Scientist: The target, the PA domain of the rat E3 ubiquitin-protein ligase RNF133, is: SSILKRVAGVVVPPEGKIQNACDPNTSFILPRNKEPWIALIERGGCAFTQKIKVASENGARGVIIYNFPGTGNQVFPMSHQAFEDIVVVMIGNVKGMEILHLI

The starting nanobody is: QVQLVESGGGLVQPGGSLRLSCAASGFTSSILDDYWVRQAPGKGPEWLSHMDSDDGSTKYTDSVKGRFTISRDNAKNTLYLQMNSLKPDDTAVYYCVALTFGGRLTIYWGQGTQVTVSS

The predicted pose of the binder on its target:
Amino acid sequence: SSILKRVAGVVVPPEGKIQNACDPNTSFILPRNKEPWIALIERGGCAFTQKIKVASENGARGVIIYNFPGTGNQVFPMSHQAFEDIVVVMIGNVKGMEILHLI
Amino acid sequence: QVQLVESGGGLVQPGGSLRLSCAASGFTSSILDDYWVRQAPGKGPEWLSHMDSDDGSTKYTDSVKGRFTISRDNAKNTLYLQMNSLKPDDTAVYYCVALTFGGRLTIYWGQGTQVTVSS
Repeated sequence: SSILKRVAGVVVPPEGKIQNACDPNTSFILPRNKEPWIALIERGGCAFTQKIKVASENGARGVIIYNFPGTGNQVFPMSHQAFEDIVVVMIGNVKGMEILHLI
Repeated sequence: QVQLVESGGGLVQPGGSLRLSCAASGFTSSILDDYWVRQAPGKGPEWLSHMDSDDGSTKYTDSVKGRFTISRDNAKNTLYLQMNSLKPDDTAVYYCVALTFGGRLTIYWGQGTQVTVSS
């Protein structure tokens, strides 16, 4: 196969005002019928591994981390840490905001 | 059907060069972002390079900046990673990754191509 991993799903940001998923009690409004979903999480406040752990524990099939406000479409290098069975990508703040607007 | 086909990996001596290709086909949604990621044995994934599909801007992690160049040929729907001044520490499986959006987000991560830098 030409694709080892493919993750598709409804985009779901953290519930509430805090968008960085650093609080272990962060919640997401999950789609009906256990449809696959991808967490959309703001950079900052904690290590990427914490954000990924929170999303995974809530059942996310993938994680998108977007850069914090004021950075335009600049992306950031993600420190390499083990990601067990979850696909993670990073995008710029502007692109993150555009996706949030469309959902 | 969507396919990402990586090629161009192999064995190369330190100081050498390789060009990796990632041919994309079957996409019905626009690609938002393209990435090159590598994974060395016993390590987690390392995001090397990113290209924004809208403005073509690029970003590199410090360990490859100045040595690796991401580029895209839109006519061939192919992403490239030109790797120069290769070091033993660059030994890894290299993956292309595509992010698409067409009402839903889809992240595609290809099968990978092995790059080995050794004397």

With each chain numbered sequentially, where do they meet?

Colleague: The nanobody's CDR3 and adjoining framework run along target residues Ser2 to Val11. CDR1, CDR2 and more framework cover the target's Asn73–Met78 loop, Val87–Met90 strand and helical Lys95. All structures and effects here come from computational predictions of the interface, not from measurements.

Scientist: What does tyrosine in place of the nanobody's Lys59, in CDR2, do?

Colleague: It is predicted to boost binding. Lysine packs against the target's Val75, while tyrosine also reaches Phe76 and Pro77. A broad ring probably suits this nonpolar patch better. This becomes the best design so far.

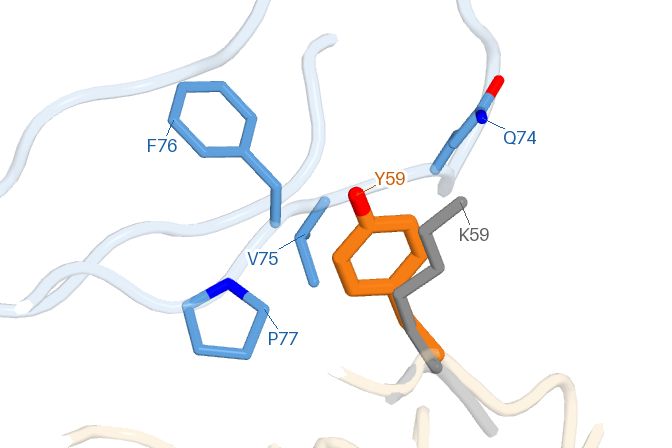
Tyrosine (orange) replaces Lys59 (gray) beside target Val75, Phe76 and Pro77 (blue). Each close-up shows one of several predicted models, with close polar atoms joined by dashes; some don't hold up in repeat predictions, and the text doesn't count them.

Scientist: And isoleucine in place of Leu105, in CDR3?

Colleague: That is predicted to diminish binding, so leucine stays. Both form a backbone hydrogen bond with target Gly9 and touch Val11 and Ile38, but isoleucine trades Ile64 for Ile99. Its branching may fit less well in this design.

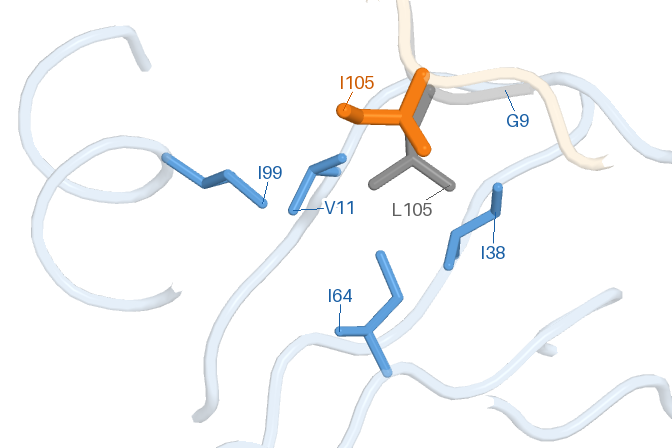
Isoleucine replaces Leu105 among target Gly9, Val11, Ile38, Ile64 and Ile99.

Scientist: What about glutamate in place of Asp52, in CDR2?

Colleague: Predicted binding diminishes, and aspartate remains. Glutamate keeps the salt bridge to target Lys95 and adds a hydrogen bond to Asn73, but the nanobody's Asp55 loses its own bond to Asn73. The longer side chain may unsettle its neighbours.

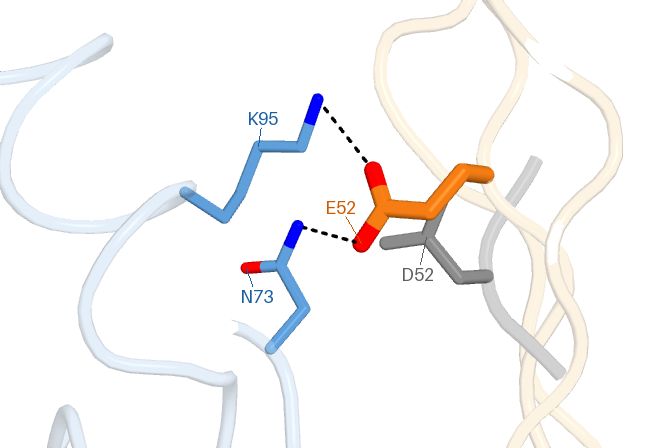
Glutamate replaces Asp52 near target Asn73 and Lys95.

Scientist: How does threonine in place of CDR3's Phe101 fare?

Colleague: It is expected to diminish binding and is dropped. Phenylalanine lies against the target's Val11, Ile99, Leu102 and Ile103. Threonine makes no lasting contact, perhaps giving up that hydrophobic cover without compensation.

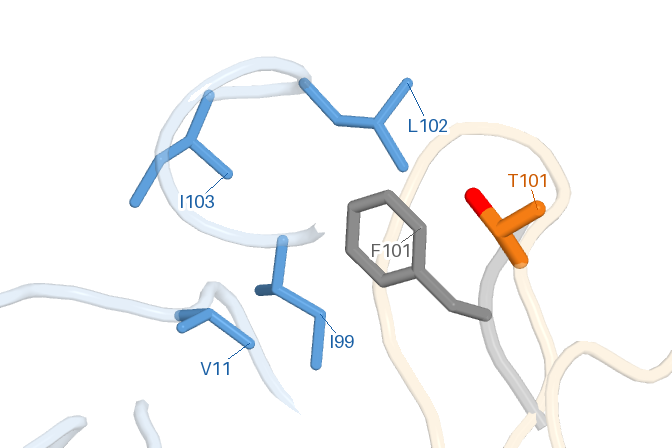
Threonine replaces Phe101 near target Val11, Ile99, Leu102 and Ile103.

Scientist: Suppose CDR2 takes isoleucine in place of Ser53 and lysine in place of Tyr59?

Colleague: The pair is predicted to diminish binding, so neither stays. Serine grazes target Lys95, isoleucine has no stable contact, and lysine gives up target Phe76 and Pro77. Undoing the earlier tyrosine gain probably contributes, but isoleucine's share is unknown.

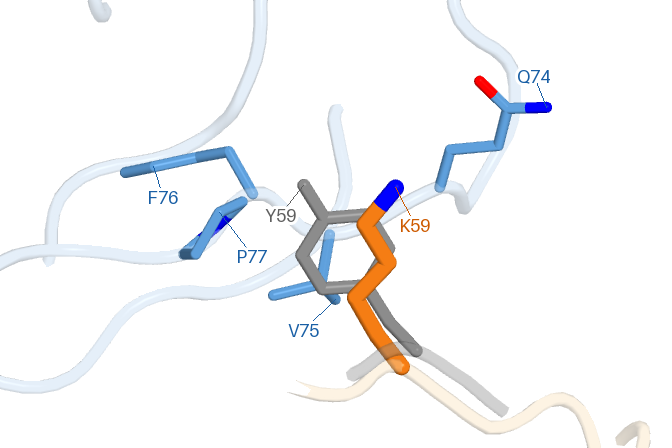
Lysine replaces Tyr59 beside target Val75, Phe76 and Pro77.

Scientist: And histidine in place of Phe101?

Colleague: This design is predicted to diminish binding and is set aside. Of the target residues phenylalanine covers, histidine retains only Leu102. A smaller, more polar ring seems a poorer match here.

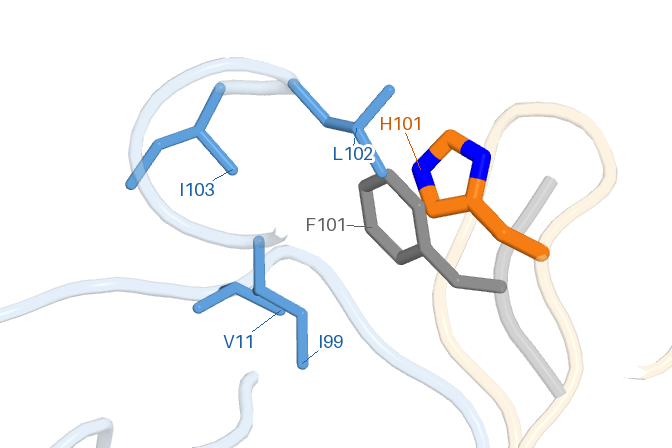
Histidine replaces Phe101 near target Val11, Ile99, Leu102 and Ile103.

Scientist: What about leucine in place of Phe101?

Colleague: Predicted binding is about unchanged, and phenylalanine stays. Leucine only brushes target Ile99 and Leu102, so lost packing cannot fully explain the threonine and histidine results. Its nonpolar character may help in this setting.

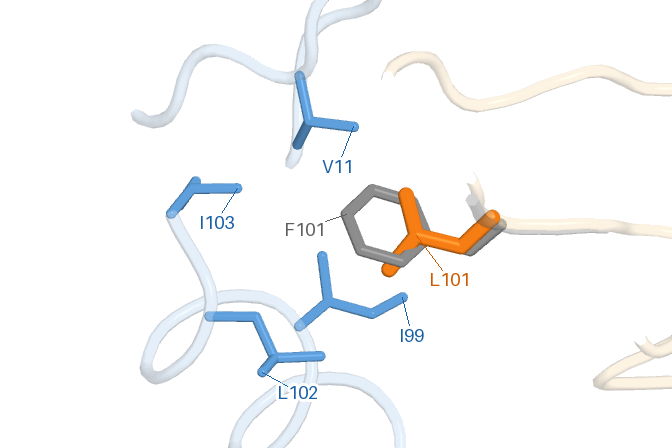
Leucine replaces Phe101 near target Val11, Ile99, Leu102 and Ile103.

Scientist: What happens with asparagine in place of Asp54, in CDR2?

Colleague: It makes little difference to predicted binding and is not kept. Aspartate forms a salt bridge with target Lys95 but also sits near negatively charged Glu98. Neutral asparagine hardly meets either, so losing the attraction and the repulsion may cancel out.

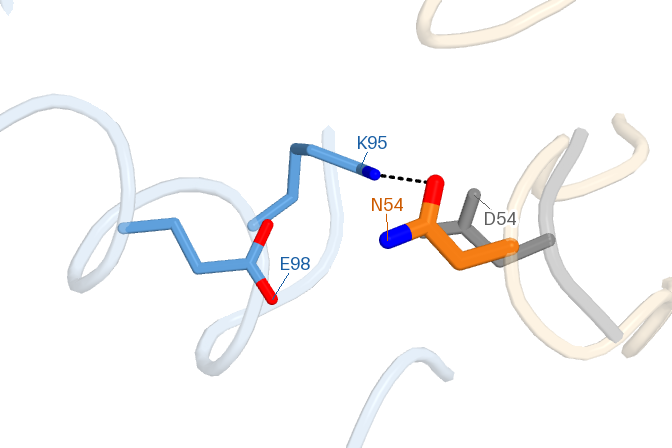
Asparagine replaces Asp54 near target Lys95 and Glu98.

Scientist: And tyrosine in place of neighbouring Asp55?

Colleague: Predicted binding stays level, so aspartate remains. Its hydrogen bond to target Asn73 disappears, and tyrosine finds no steady partner. The nanobody's Ser57 gains a bond to the Asn73 backbone, which may compensate.

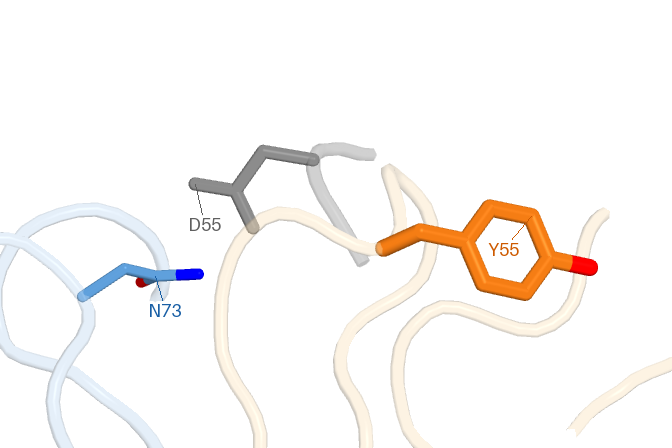
Tyrosine replaces Asp55 near target Asn73.

Scientist: How about leucine in place of Asp52?

Colleague: That is predicted to diminish binding and is discarded. Leucine still rests against target Asn73 but cannot form a salt bridge with Lys95, and the nanobody's Asp54 loses its bridge too. Taken with glutamate, this suggests both charge and length matter.

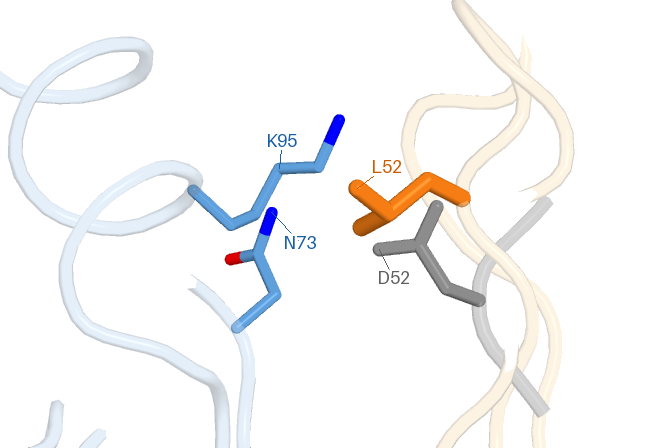
Leucine replaces Asp52 near target Asn73 and Lys95.

Scientist: What does tyrosine in place of Arg104 do in CDR3?

Colleague: It is predicted to boost binding, giving the best design so far. Arginine touches target Gly9 and forms a salt bridge with Glu35. Tyrosine hydrogen-bonds to Glu35 instead and covers both Gly9 and Val10. Laying a ring along the strand may be worth more than the charge pair.

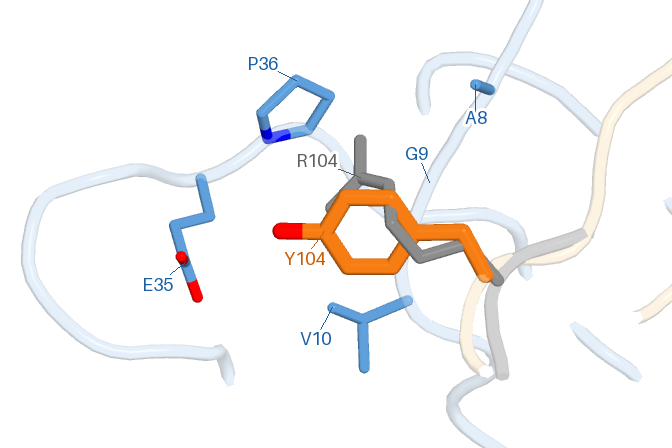
Tyrosine replaces Arg104 near target Gly9, Val10 and Glu35.

Scientist: With Tyr104 present, what about glutamate in place of Asp52?

Colleague: Again the mutation is predicted to diminish binding, and aspartate stays. Glutamate holds target Lys95 and bonds to Asn73, while the nanobody's Asp55 again loses Asn73. The repeat supports a preference for the shorter acid.

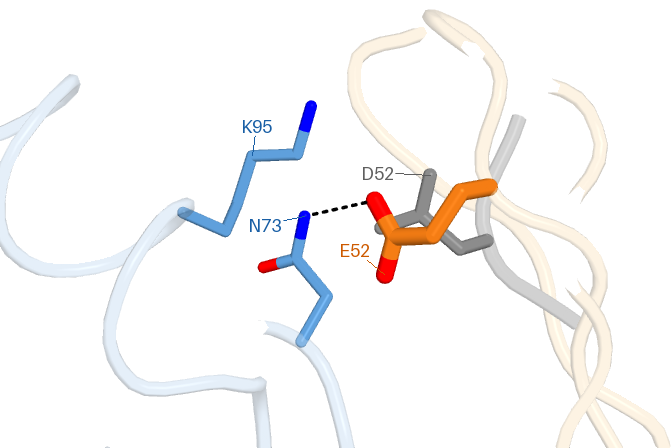
Glutamate replaces Asp52 beside target Asn73 and Lys95.

Scientist: And phenylalanine in place of Asp55?

Colleague: Predicted binding diminishes, so it is dropped. Packing against target Asn73 replaces the hydrogen bond. Tyrosine loses that bond without a penalty, so the bond alone is no explanation. The compensating bond from the nanobody's Ser57 does not appear here, which may matter.

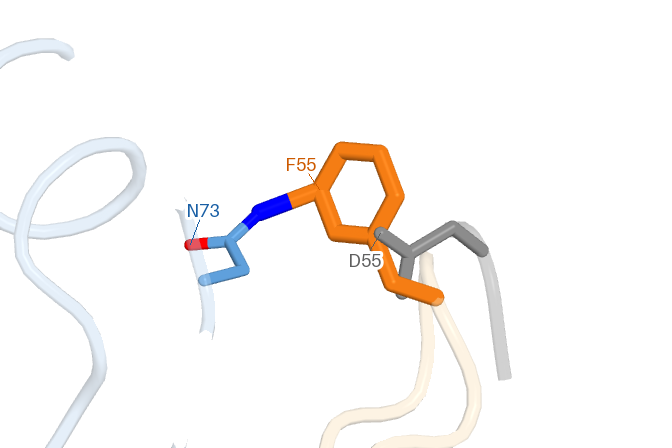
Phenylalanine replaces Asp55 near target Asn73.

Scientist: What if CDR2 carries phenylalanine in place of His50 and tryptophan in place of Ser53?

Colleague: Together they are predicted to diminish binding, and neither is kept. Phenylalanine touches target Val75 as histidine does, while tryptophan loses serine's faint contact with Lys95. The nanobody's Tyr59 also slips off target Phe76 and Pro77, a plausible cost that cannot be assigned to either mutation.

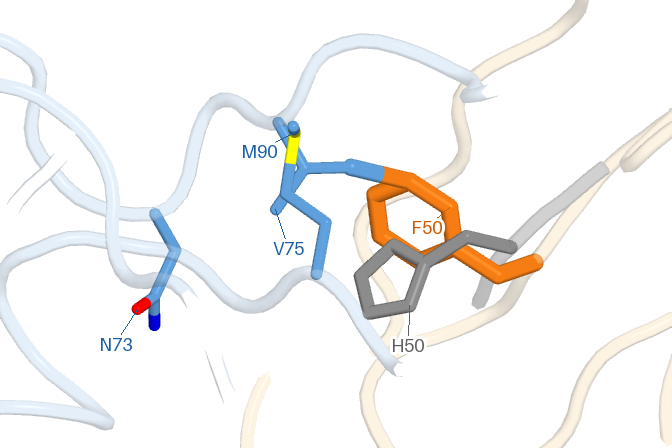
Phenylalanine replaces His50 near target Asn73, Val75 and Met90.

Scientist: How does leucine in place of Ile107, in CDR3, fare?

Colleague: It is predicted to diminish binding, so isoleucine remains. Both pair with the backbone of target Val7 and pack against Val87 and Val89, so these contacts don't explain it. Isoleucine's branching generally favors strand conformations, which might help here.

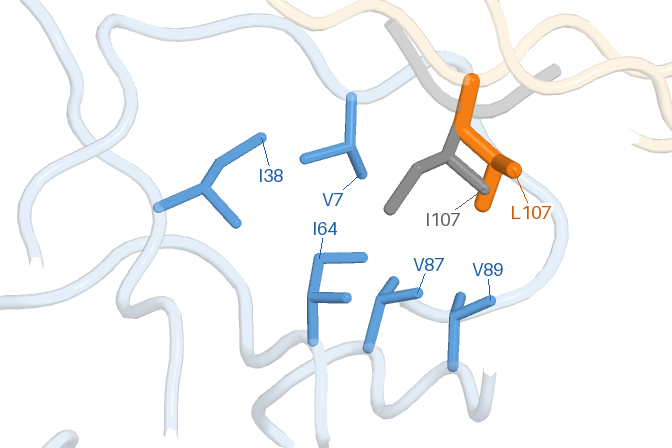
Leucine replaces Ile107 among target Val7, Val87 and Val89.

Scientist: And arginine in place of Tyr35, in CDR1?

Colleague: Predicted binding hardly moves, and tyrosine stays. Arginine preserves the hydrogen bond to the target's Met90 backbone but loses Val89. The nanobody's Asp52 and Asp54 lose their salt bridges to target Lys95, perhaps offset by new contacts with target Asn73 and Val75.

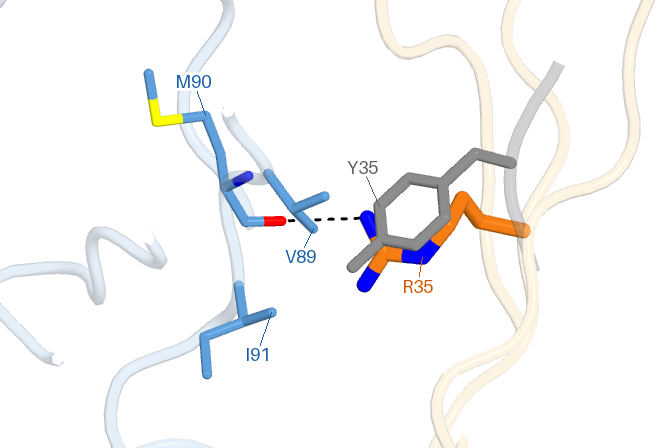
Arginine replaces Tyr35 beside target Val89, Met90 and Ile91.

Scientist: What about serine in place of Leu32, also in CDR1?

Colleague: This is predicted to boost binding and becomes the best design so far. Leucine packs against target Lys95 and Ile99, whereas serine makes a backbone hydrogen bond to Lys95. The nanobody's Trp47 also regains target Met90. A smaller residue may let the loop settle more comfortably.

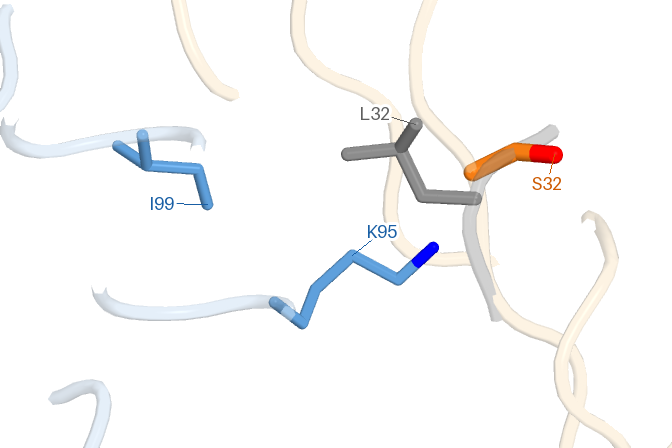
Serine replaces Leu32 near target Lys95 and Ile99.

Scientist: And aspartate in place of Phe101 together with isoleucine in place of Leu105?

Colleague: The combination is predicted to boost binding, and both are kept. Aspartate abandons phenylalanine's contacts with target Val11, Ile99 and Leu102, while isoleucine again trades Ile64 for Ile99. Elsewhere, the nanobody's Pro45 and Trp47 gain backbone hydrogen bonds to target His80 and Met78, respectively. That adjustment may outweigh the lost packing. Neither mutation can take the credit alone, and the earlier setbacks at these positions apparently depend on context.

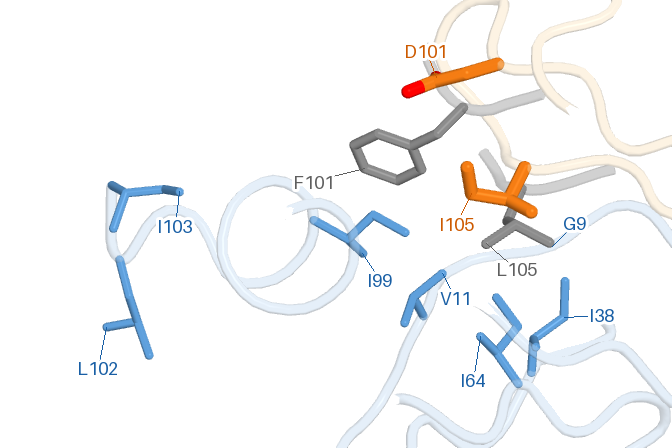
Aspartate replaces Phe101 and isoleucine replaces Leu105 near target Val11, Ile38, Ile64, Ile99 and Leu102.

Scientist: Which design is best overall?

Colleague: That last one, carrying Ser32, Tyr59, Asp101, Tyr104 and Ile105. It is predicted to bind far better than the start, with a confidently modelled interface. Its sequence is: QVQLVESGGGLVQPGGSLRLSCAASGFTSSISDDYWVRQAPGKGPEWLSHMDSDDGSTYYTDSVKGRFTISRDNAKNTLYLQMNSLKPDDTAVYYCVALTDGGYITIYWGQGTQVTVSS

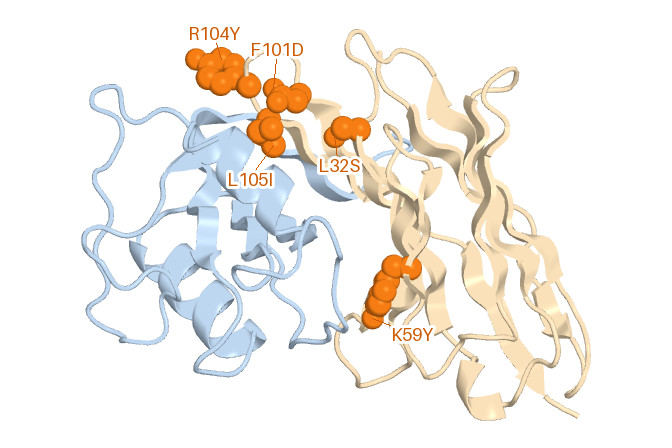
The final complex shows the target in pale blue, the nanobody in pale orange and the mutated side chains as orange spheres.

Scientist: So what does this target want from a binder?

Colleague: The predictions favor backbone pairing from nanobody positions 105, 107 and 109 to the target's N-terminal strand, with hydrophobic side chains alongside, notably isoleucine at 107. The nanobody's Tyr35 and Trp47 cover target Val89 and Met90, while Pro45 and Trp47 hold the Met78–His80 loop. Tyrosine is favored at 59, over target Val75 to Pro77, and at 104, over target Gly9 and Val10. Near target Lys95, the nanobody does best with aspartates at 33 and 52 and a small serine at 32.

The predictions argue against lengthening Asp52 or making it hydrophobic, and against phenylalanine at 55 or leucine at 107. Bulky residues at 53 find no partner in the combinations tried. Positions 101 and 105 are best judged together, since aspartate and isoleucine there are favored only as a pair in these designs.